Interviewer: The target is a DUF167 domain protein from Hypocreales: MASPASAAVRFLAASKKAPQGVLQLRLHVKPGASRNREGIQAVTEDAIELCVAAQAKDGEANQAVIEVLSEVLDIPKSKLVLAQGARSRDKTVVVQDFKGDGALYANTVLELLHKASSAAS

The starting minibinder is: SSRERVARLLREFRDLLEEYSEEEALVFHASWVHEESPGNPLLQRLFEGAAAARNAEEVIRAAQELIQ

Predicted complex (target, then binder):
Amino acid sequence: MASPASAAVRFLAASKKAPQGVLQLRLHVKPGASRNREGIQAVTEDAIELCVAAQAKDGEANQAVIEVLSEVLDIPKSKLVLAQGARSRDKTVVVQDFKGDGALYANTVLELLHKASSAAS
Amino acid sequence: SSRERVARLLREFRDLLEEYSEEEALVFHASWVHEESPGNPLLQRLFEGAAAARNAEEVIRAAQELIQ
């Protein structure tokens, strides 16, 4: 059975003004966690709950978020862009330059996130 | 020039706001600025402002400050 749909992972389709679509990831981030609690904690209907050990200062938490996502999703950091929420716990990361069908890729990403959250429990 | 590129990206952002929701426009804008930013300190500052912005007004204001 497929994983439940979640607005936390959305394919934003291309149009004439934006010919390249992107995959949007909505995150709720808790900085300053213990190191053994780093990672994807849960995938809710609206957000990927993520803990990082880095403090919320000088971009440290933002870099840690990219590192966690890169490892969990097996995506090079150069394809991950923190597009919104640089100074907020509610962050948006986009995946650029993915190949293939965006909706299918979104499902693959969502399943990897669910798997990572299960391993953390 | 770098300032001309900032002005163009700001104009394109305003165009995005006509077609997309504010949230979507912010996401596309930050992505486009990021793609142009390697090797360009002014565009790197533009990206930092876009990624920190909470709404379209903050994006516009930050961009305008860079081209003054």

Designer: All structures and binding effects discussed here are predicted, not measured.

Interviewer: What is your verdict on the first round, E23D with A51W?

Designer: Unfavourable; predicted binding goes down. Originally, binder Glu23 forms a salt bridge with target Arg26, and binder Ala51 makes backbone hydrogen bonds with target Gly85 and Ala86. The variant has no reliable placement, so I can only infer that aspartate reaches less well or tryptophan crowds the backbones. The starting design remains the current lead.

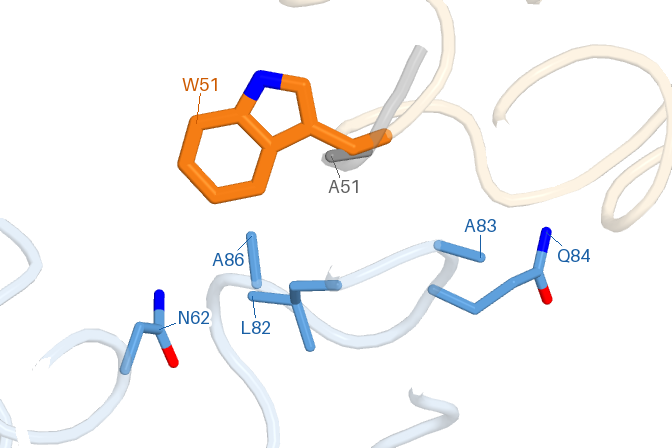
A51W is shown with the old side chain gray, the new one orange, and target residues, including Leu82, Ala83 and Ala86, blue. Each close-up shows one of several predicted models, with close polar atoms joined by dashes; a bond that most other predictions lack is treated as absent in the text.

Interviewer: What is predicted for F28E with A51E?

Designer: Decline, and a large one. Binder Phe28 normally rests against target Leu12 and Ala18, a nonpolar surface that probably suits a carboxylate poorly. But the variant's binding mode is uncertain, and the charge at binder position 51 could also be responsible.

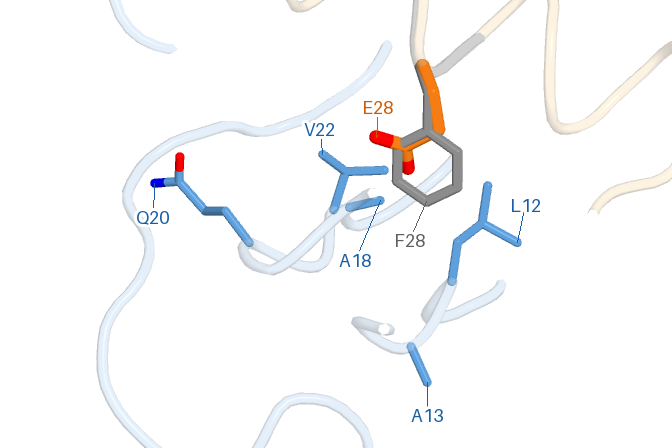
F28E is overlaid on the earlier design's pose, near target Leu12, Ala18 and Val22.

Interviewer: Is L26R with E35R worth synthesizing for tighter binding?

Designer: Likely yes; predicted binding is far better. Binder Glu35 only grazes target Gln20 and Gln96, whereas Arg35 hydrogen-bonds to target Gln20 and forms a salt bridge with target Asp97. Binder Arg26 lies against target Gln84, as the leucine does. Putting a positive charge near the aspartate plausibly helps, though neither edit is tested alone. Both carry forward into the current lead.

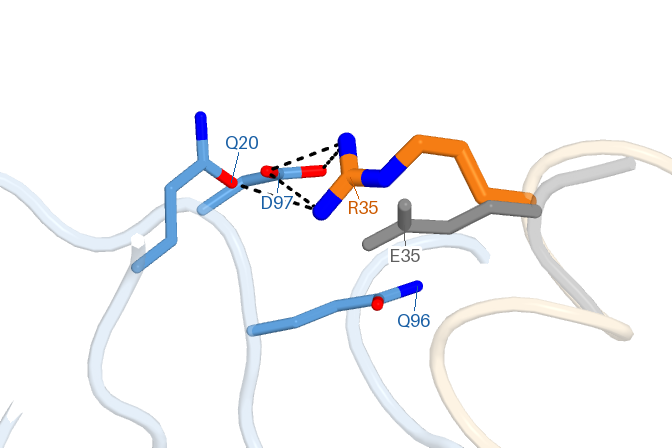
E35R is shown with target Gln20, Gln96 and Asp97.

Interviewer: What's the binding outcome of R26E with F28M?

Designer: A predicted reduction. Binder Glu26 hydrogen-bonds to target Gln84 in place of arginine's packing. Binder Phe28 spans target Leu12, Ala18 and Val22, but methionine keeps only Leu12, suggesting that a flexible chain covers this patch less well than a ring. Neither edit is kept.

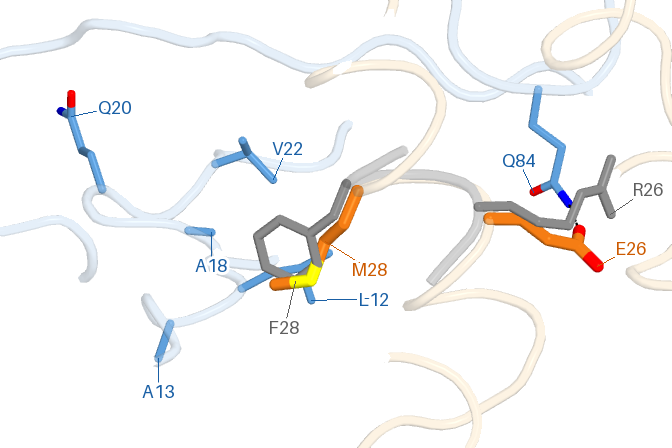
F28M and R26E appear with target Leu12, Ala18, Val22 and Gln84.

Interviewer: Should I expect E23Q with A50G to leave binding intact, or change it?

Designer: Expect it to stay about intact. Binder Gln23 gives up the salt bridge to target Arg26 but hydrogen-bonds to target Gln84 and Thr92, which may compensate. Binder position 50 hardly meets target Ala83 with either residue. The current lead stays.

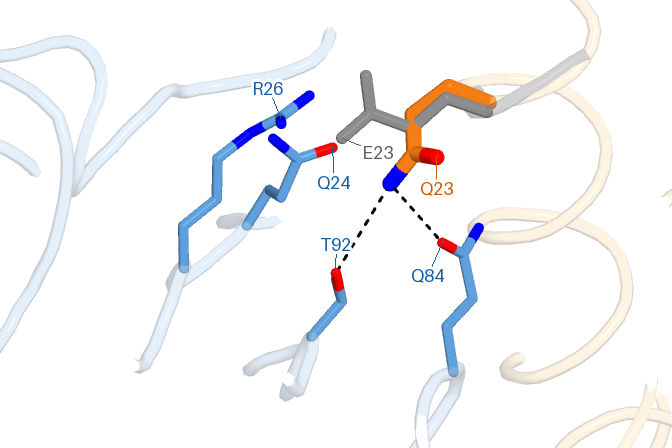
E23Q is drawn with target Gln24, Arg26, Gln84 and Thr92.

Interviewer: Would you expect E24Q with F28M to help the binder engage?

Designer: No, it is predicted to hinder engagement severely. Binder Gln24 still touches target Leu12 but lacks glutamate's salt bridge to target Arg10, and binder Met28 reaches only Ala18 of the target's nonpolar patch. Lost charge pairing and thinner packing probably both contribute.

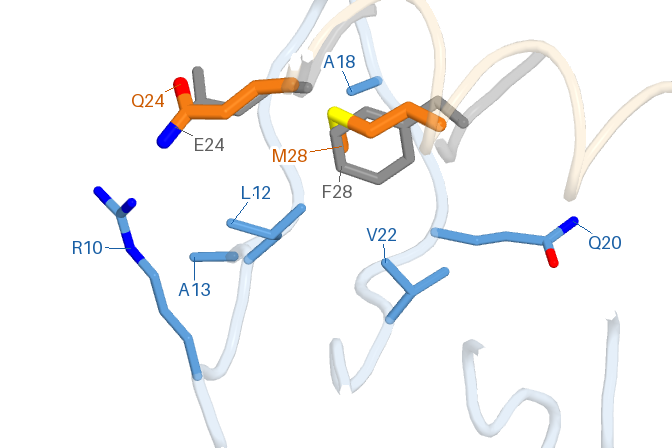
F28M and E24Q are shown with target Arg10, Leu12, Ala18 and Val22.

Interviewer: How would you judge L16F with A51G?

Designer: Very unfavourable; computed binding drops sharply. Binder Phe16 settles against target Lys17, which leucine only brushes, while binder Glu19 loses its packing there. Binder Gly51 keeps the backbone hydrogen bonds. These contacts don't explain so large a drop, though glycine may destabilize the binder's third helix.

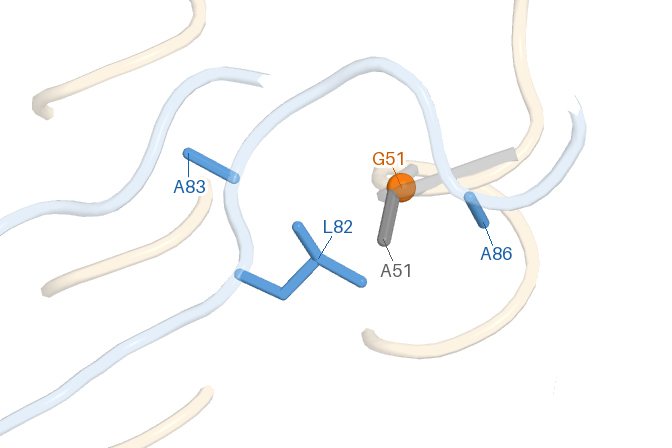
A51G appears beside target Leu82, Ala83 and Ala86.

Interviewer: Give me a verdict on the effect of D15G with W32F.

Designer: Improvement, according to the prediction. Binder Phe32 keeps tryptophan's contacts with target Lys17 and Ala18 using a smaller ring. Binder Gly15 loses aspartate's hold on that lysine, which now pairs with binder Glu12, though it also nears the like charge of binder Arg8. The target loop may fit better, but the contacts give no clear cause. Both edits join the current lead.

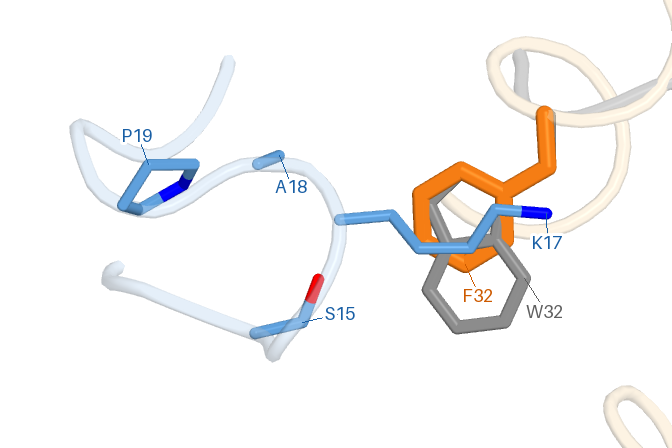
W32F is shown with target Ser15, Lys17, Ala18 and Pro19.

Interviewer: If I want tighter binding, is E23Y with F32W worth making?

Designer: No, it is predicted to bind far worse. Binder Tyr23 contacts target Gln84, abandoning glutamate's hydrogen bond to target Gln24 and salt bridge to target Arg26. Binder Trp32 keeps target Ala18 but loses Lys17. The missing polar contacts are a plausible cause, although the larger ring may share the blame.

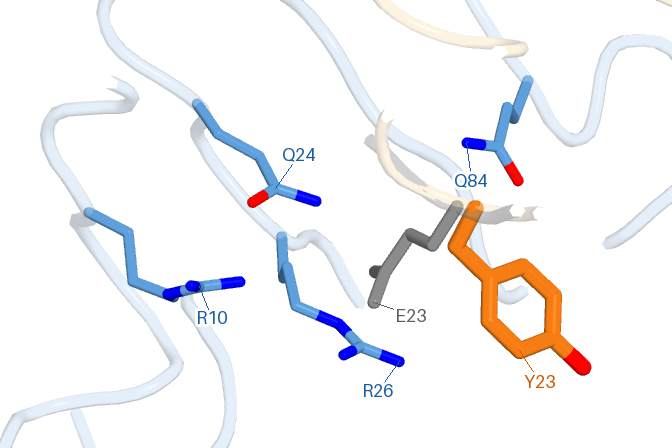
E23Y is drawn among target Arg10, Gln24, Arg26 and Gln84.

Interviewer: What happens to binding with V27Y and A30Y?

Designer: A large predicted reduction, with no convincing bound arrangement. In the current lead, binder Val27 nestles against target Leu12, Gln24 and Val94, and binder Ala30 against target Ala83. The binder's second helix lies close to the target's strands here, so tyrosines probably lack room.

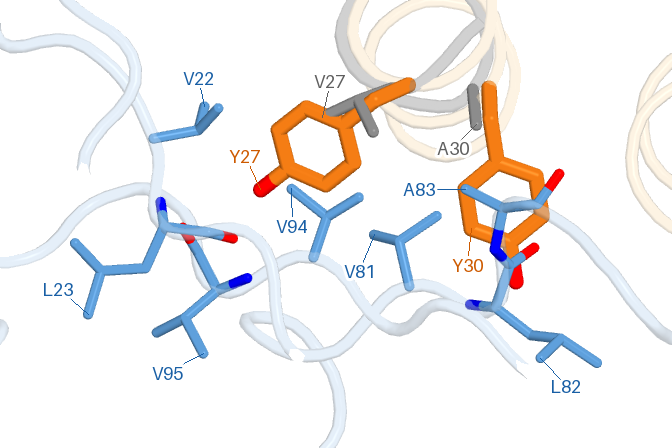
V27Y and A30Y are overlaid on the earlier design's pose, with target Val22, Val81, Ala83 and Val94.

Interviewer: Does R35L with A51H preserve binding or change it?

Designer: It changes it, much for the worse in the prediction, and the complex is too uncertain to read. Leucine cannot replace binder Arg35's salt bridge to target Asp97. Histidine may also be too bulky where binder Ala51 approaches the target's backbone.

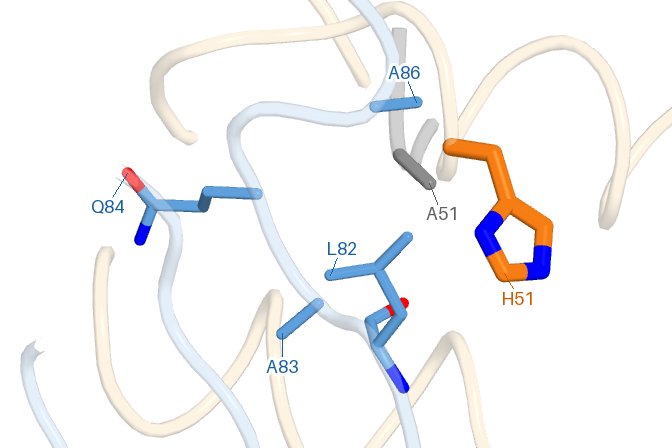
A51H is laid onto the earlier design's pose, beside target Leu82, Ala83, Gln84 and Ala86.

Interviewer: Should A30V with H34W help engagement?

Designer: No, modelled binding is far weaker. Binder Val30 still meets target Ala83, and binder Trp34 extends histidine's contact with target Val81 to Ser78 and Gln96. Elsewhere, the salt bridge from binder Glu12 to target Lys17 disappears. The local contacts don't explain the loss; perhaps the added bulk shifts how the helix sits.

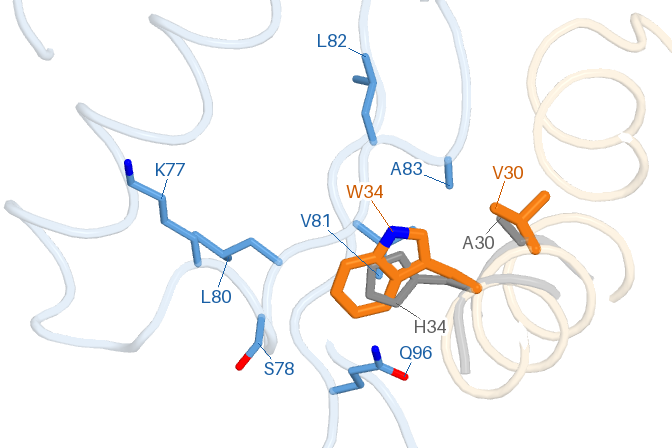
H34W and A30V appear with target Ser78, Val81, Ala83 and Gln96.

Interviewer: What verdict does V27F with F28I get?

Designer: Unfavourable; predicted binding falls a long way. Binder Phe27 keeps target Gln24 but trades Leu12 and Val94 for Ala83, Gln84 and Thr92. Binder Ile28 merely skims target Ala18 and Val22, and binder Glu23 loses its hydrogen bond to target Gln24. A ring at position 27 apparently cannot stand in for one at 28.

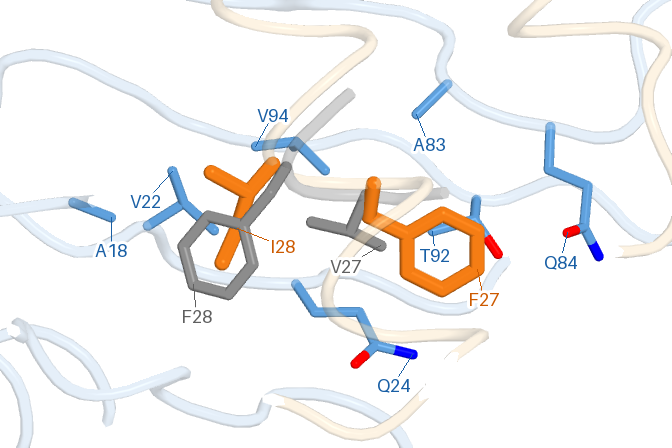
V27F and F28I are shown with target Ala18, Val22, Gln24, Gln84 and Thr92.

Interviewer: Sum up E23I with F32L.

Designer: Decline, predicted to be steep. The variant finds no dependable position on the target. Isoleucine cannot make binder Glu23's polar contacts, and leucine may cover target Lys17 and Ala18 less well than binder Phe32, but both explanations are inferences.

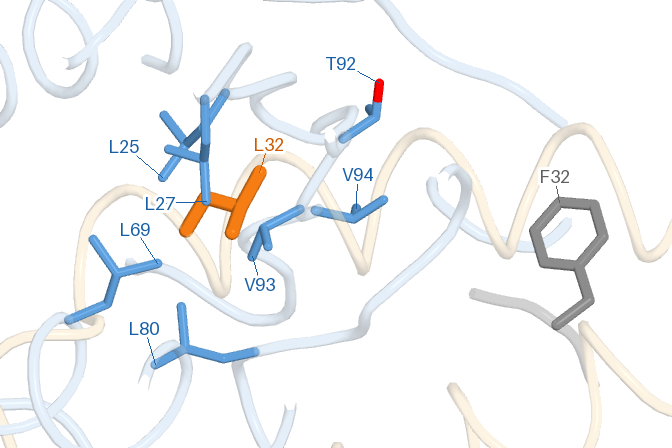
F32L is overlaid on the earlier design's pose, with target Leu25, Leu27, Leu80 and Val94.

Interviewer: Would E23W with F32W merit synthesis as a tighter binder?

Designer: No, its computed binding is far worse. Binder Trp23 lies across target Arg10, Leu12 and Gln24 and makes a backbone hydrogen bond with Gln84, while binder Trp32 retains phenylalanine's partners. The extra packing seems not to repay losing the hydrogen bond to target Gln24 and salt bridge to target Arg26, though F32W again complicates the reading.

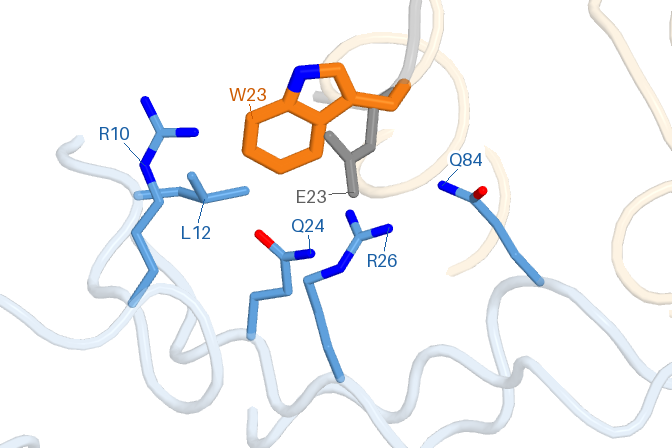
E23W is drawn with target Arg10, Leu12, Gln24, Arg26 and Gln84.

Interviewer: What's the outcome of the round with A30K and R35Y?

Designer: A large reduction in predicted binding, without a trustworthy structure. Lysine probably fits poorly where binder Ala30 meets target Ala83, and tyrosine lacks the charge that pairs binder Arg35 with target Asp97.

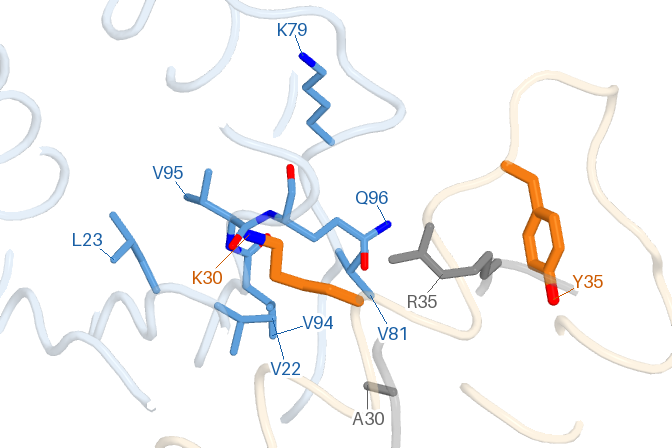
R35Y and A30K are laid onto the earlier design's pose, near target Val22, Val81, Val94 and Gln96.

Interviewer: Will F47Y with A50L leave binding as it is, or shift it?

Designer: It leaves predicted binding about the same. Binder Tyr47 keeps phenylalanine's contact with target Val81 and adds a hydrogen bond to the backbone of target Leu82, perhaps only offsetting the cost of taking its hydroxyl out of water. Binder Leu50, like alanine, scarcely reaches target Ala83. Neither edit is kept.

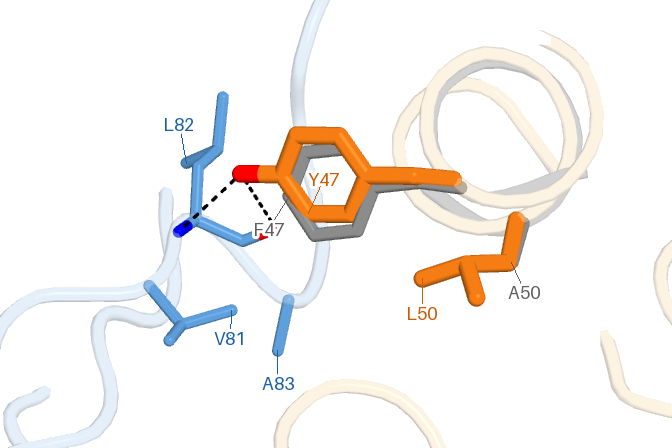
F47Y and A50L appear beside target Val81, Leu82 and Ala83.

Interviewer: Would you expect H34K with F47L to help?

Designer: Yes, it is predicted to help. Binder Lys34 and Leu47 both preserve contact with target Val81, and the lysine also reaches target Ser78. Target Lys17 switches its salt bridge from binder Glu12 to Glu18 and is no longer near binder Arg8. The nonaromatic side chains may fit around the valine better, though their contributions can't be separated. Both enter the current lead.

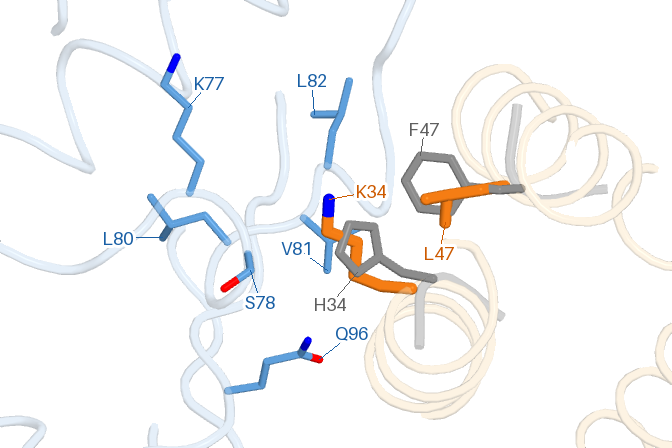
H34K and F47L are shown with target Ser78, Val81, Leu82 and Gln96.

Interviewer: Which design ranks best overall?

Designer: The one carrying D15G, L26R, W32F, H34K, E35R and F47L. It is predicted to bind far better than the start, with a confidently modelled interface. Its sequence is: SSRERVARLLREFRGLLEEYSEEEARVFHASFVKRESPGNPLLQRLLEGAAAARNAEEVIRAAQELIQ

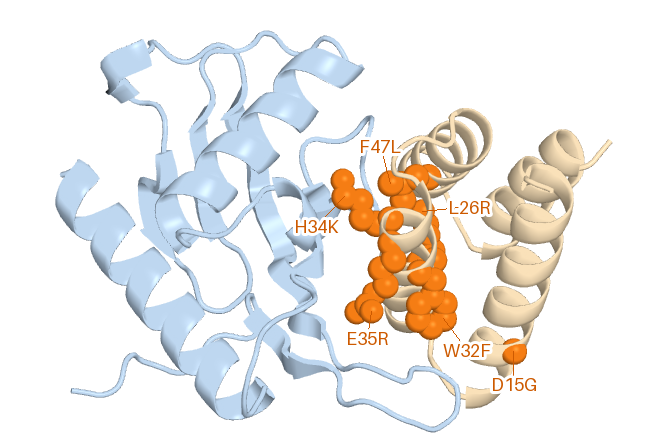
The final complex shows the target in pale blue and the binder in pale orange, with side chains that differ from the start as orange spheres.

Interviewer: What does this target want from a binder?

Designer: The predictions favour a closely fitted second helix with a nonpolar centre. Binder Val27 and Ala30 stay compact against the target's strands, binder Phe28 covers target Leu12, Ala18 and Val22, and binder Phe32 meets the target loop at Ala18 and Pro19.

Around that centre, they favour complementary charges: binder Glu24 with target Arg10, binder Arg35 with target Asp97, and binder Glu23 with target Arg26, although glutamine at 23 seems tolerated. Binder Arg26 lays a long side chain against target Gln84, while binder Lys34 and Leu47 offer aliphatic surface to target Val81. Alanine suits binder position 51, where the backbones hydrogen-bond.

Because the edits come in pairs, the warnings for individual positions are inferences. On the binder, the predictions disfavour extra bulk at 27, 30 or 51, glycine at 51, aromatic or nonpolar residues at 23, removing the ring at 28, and giving up the charges at 24 or 35.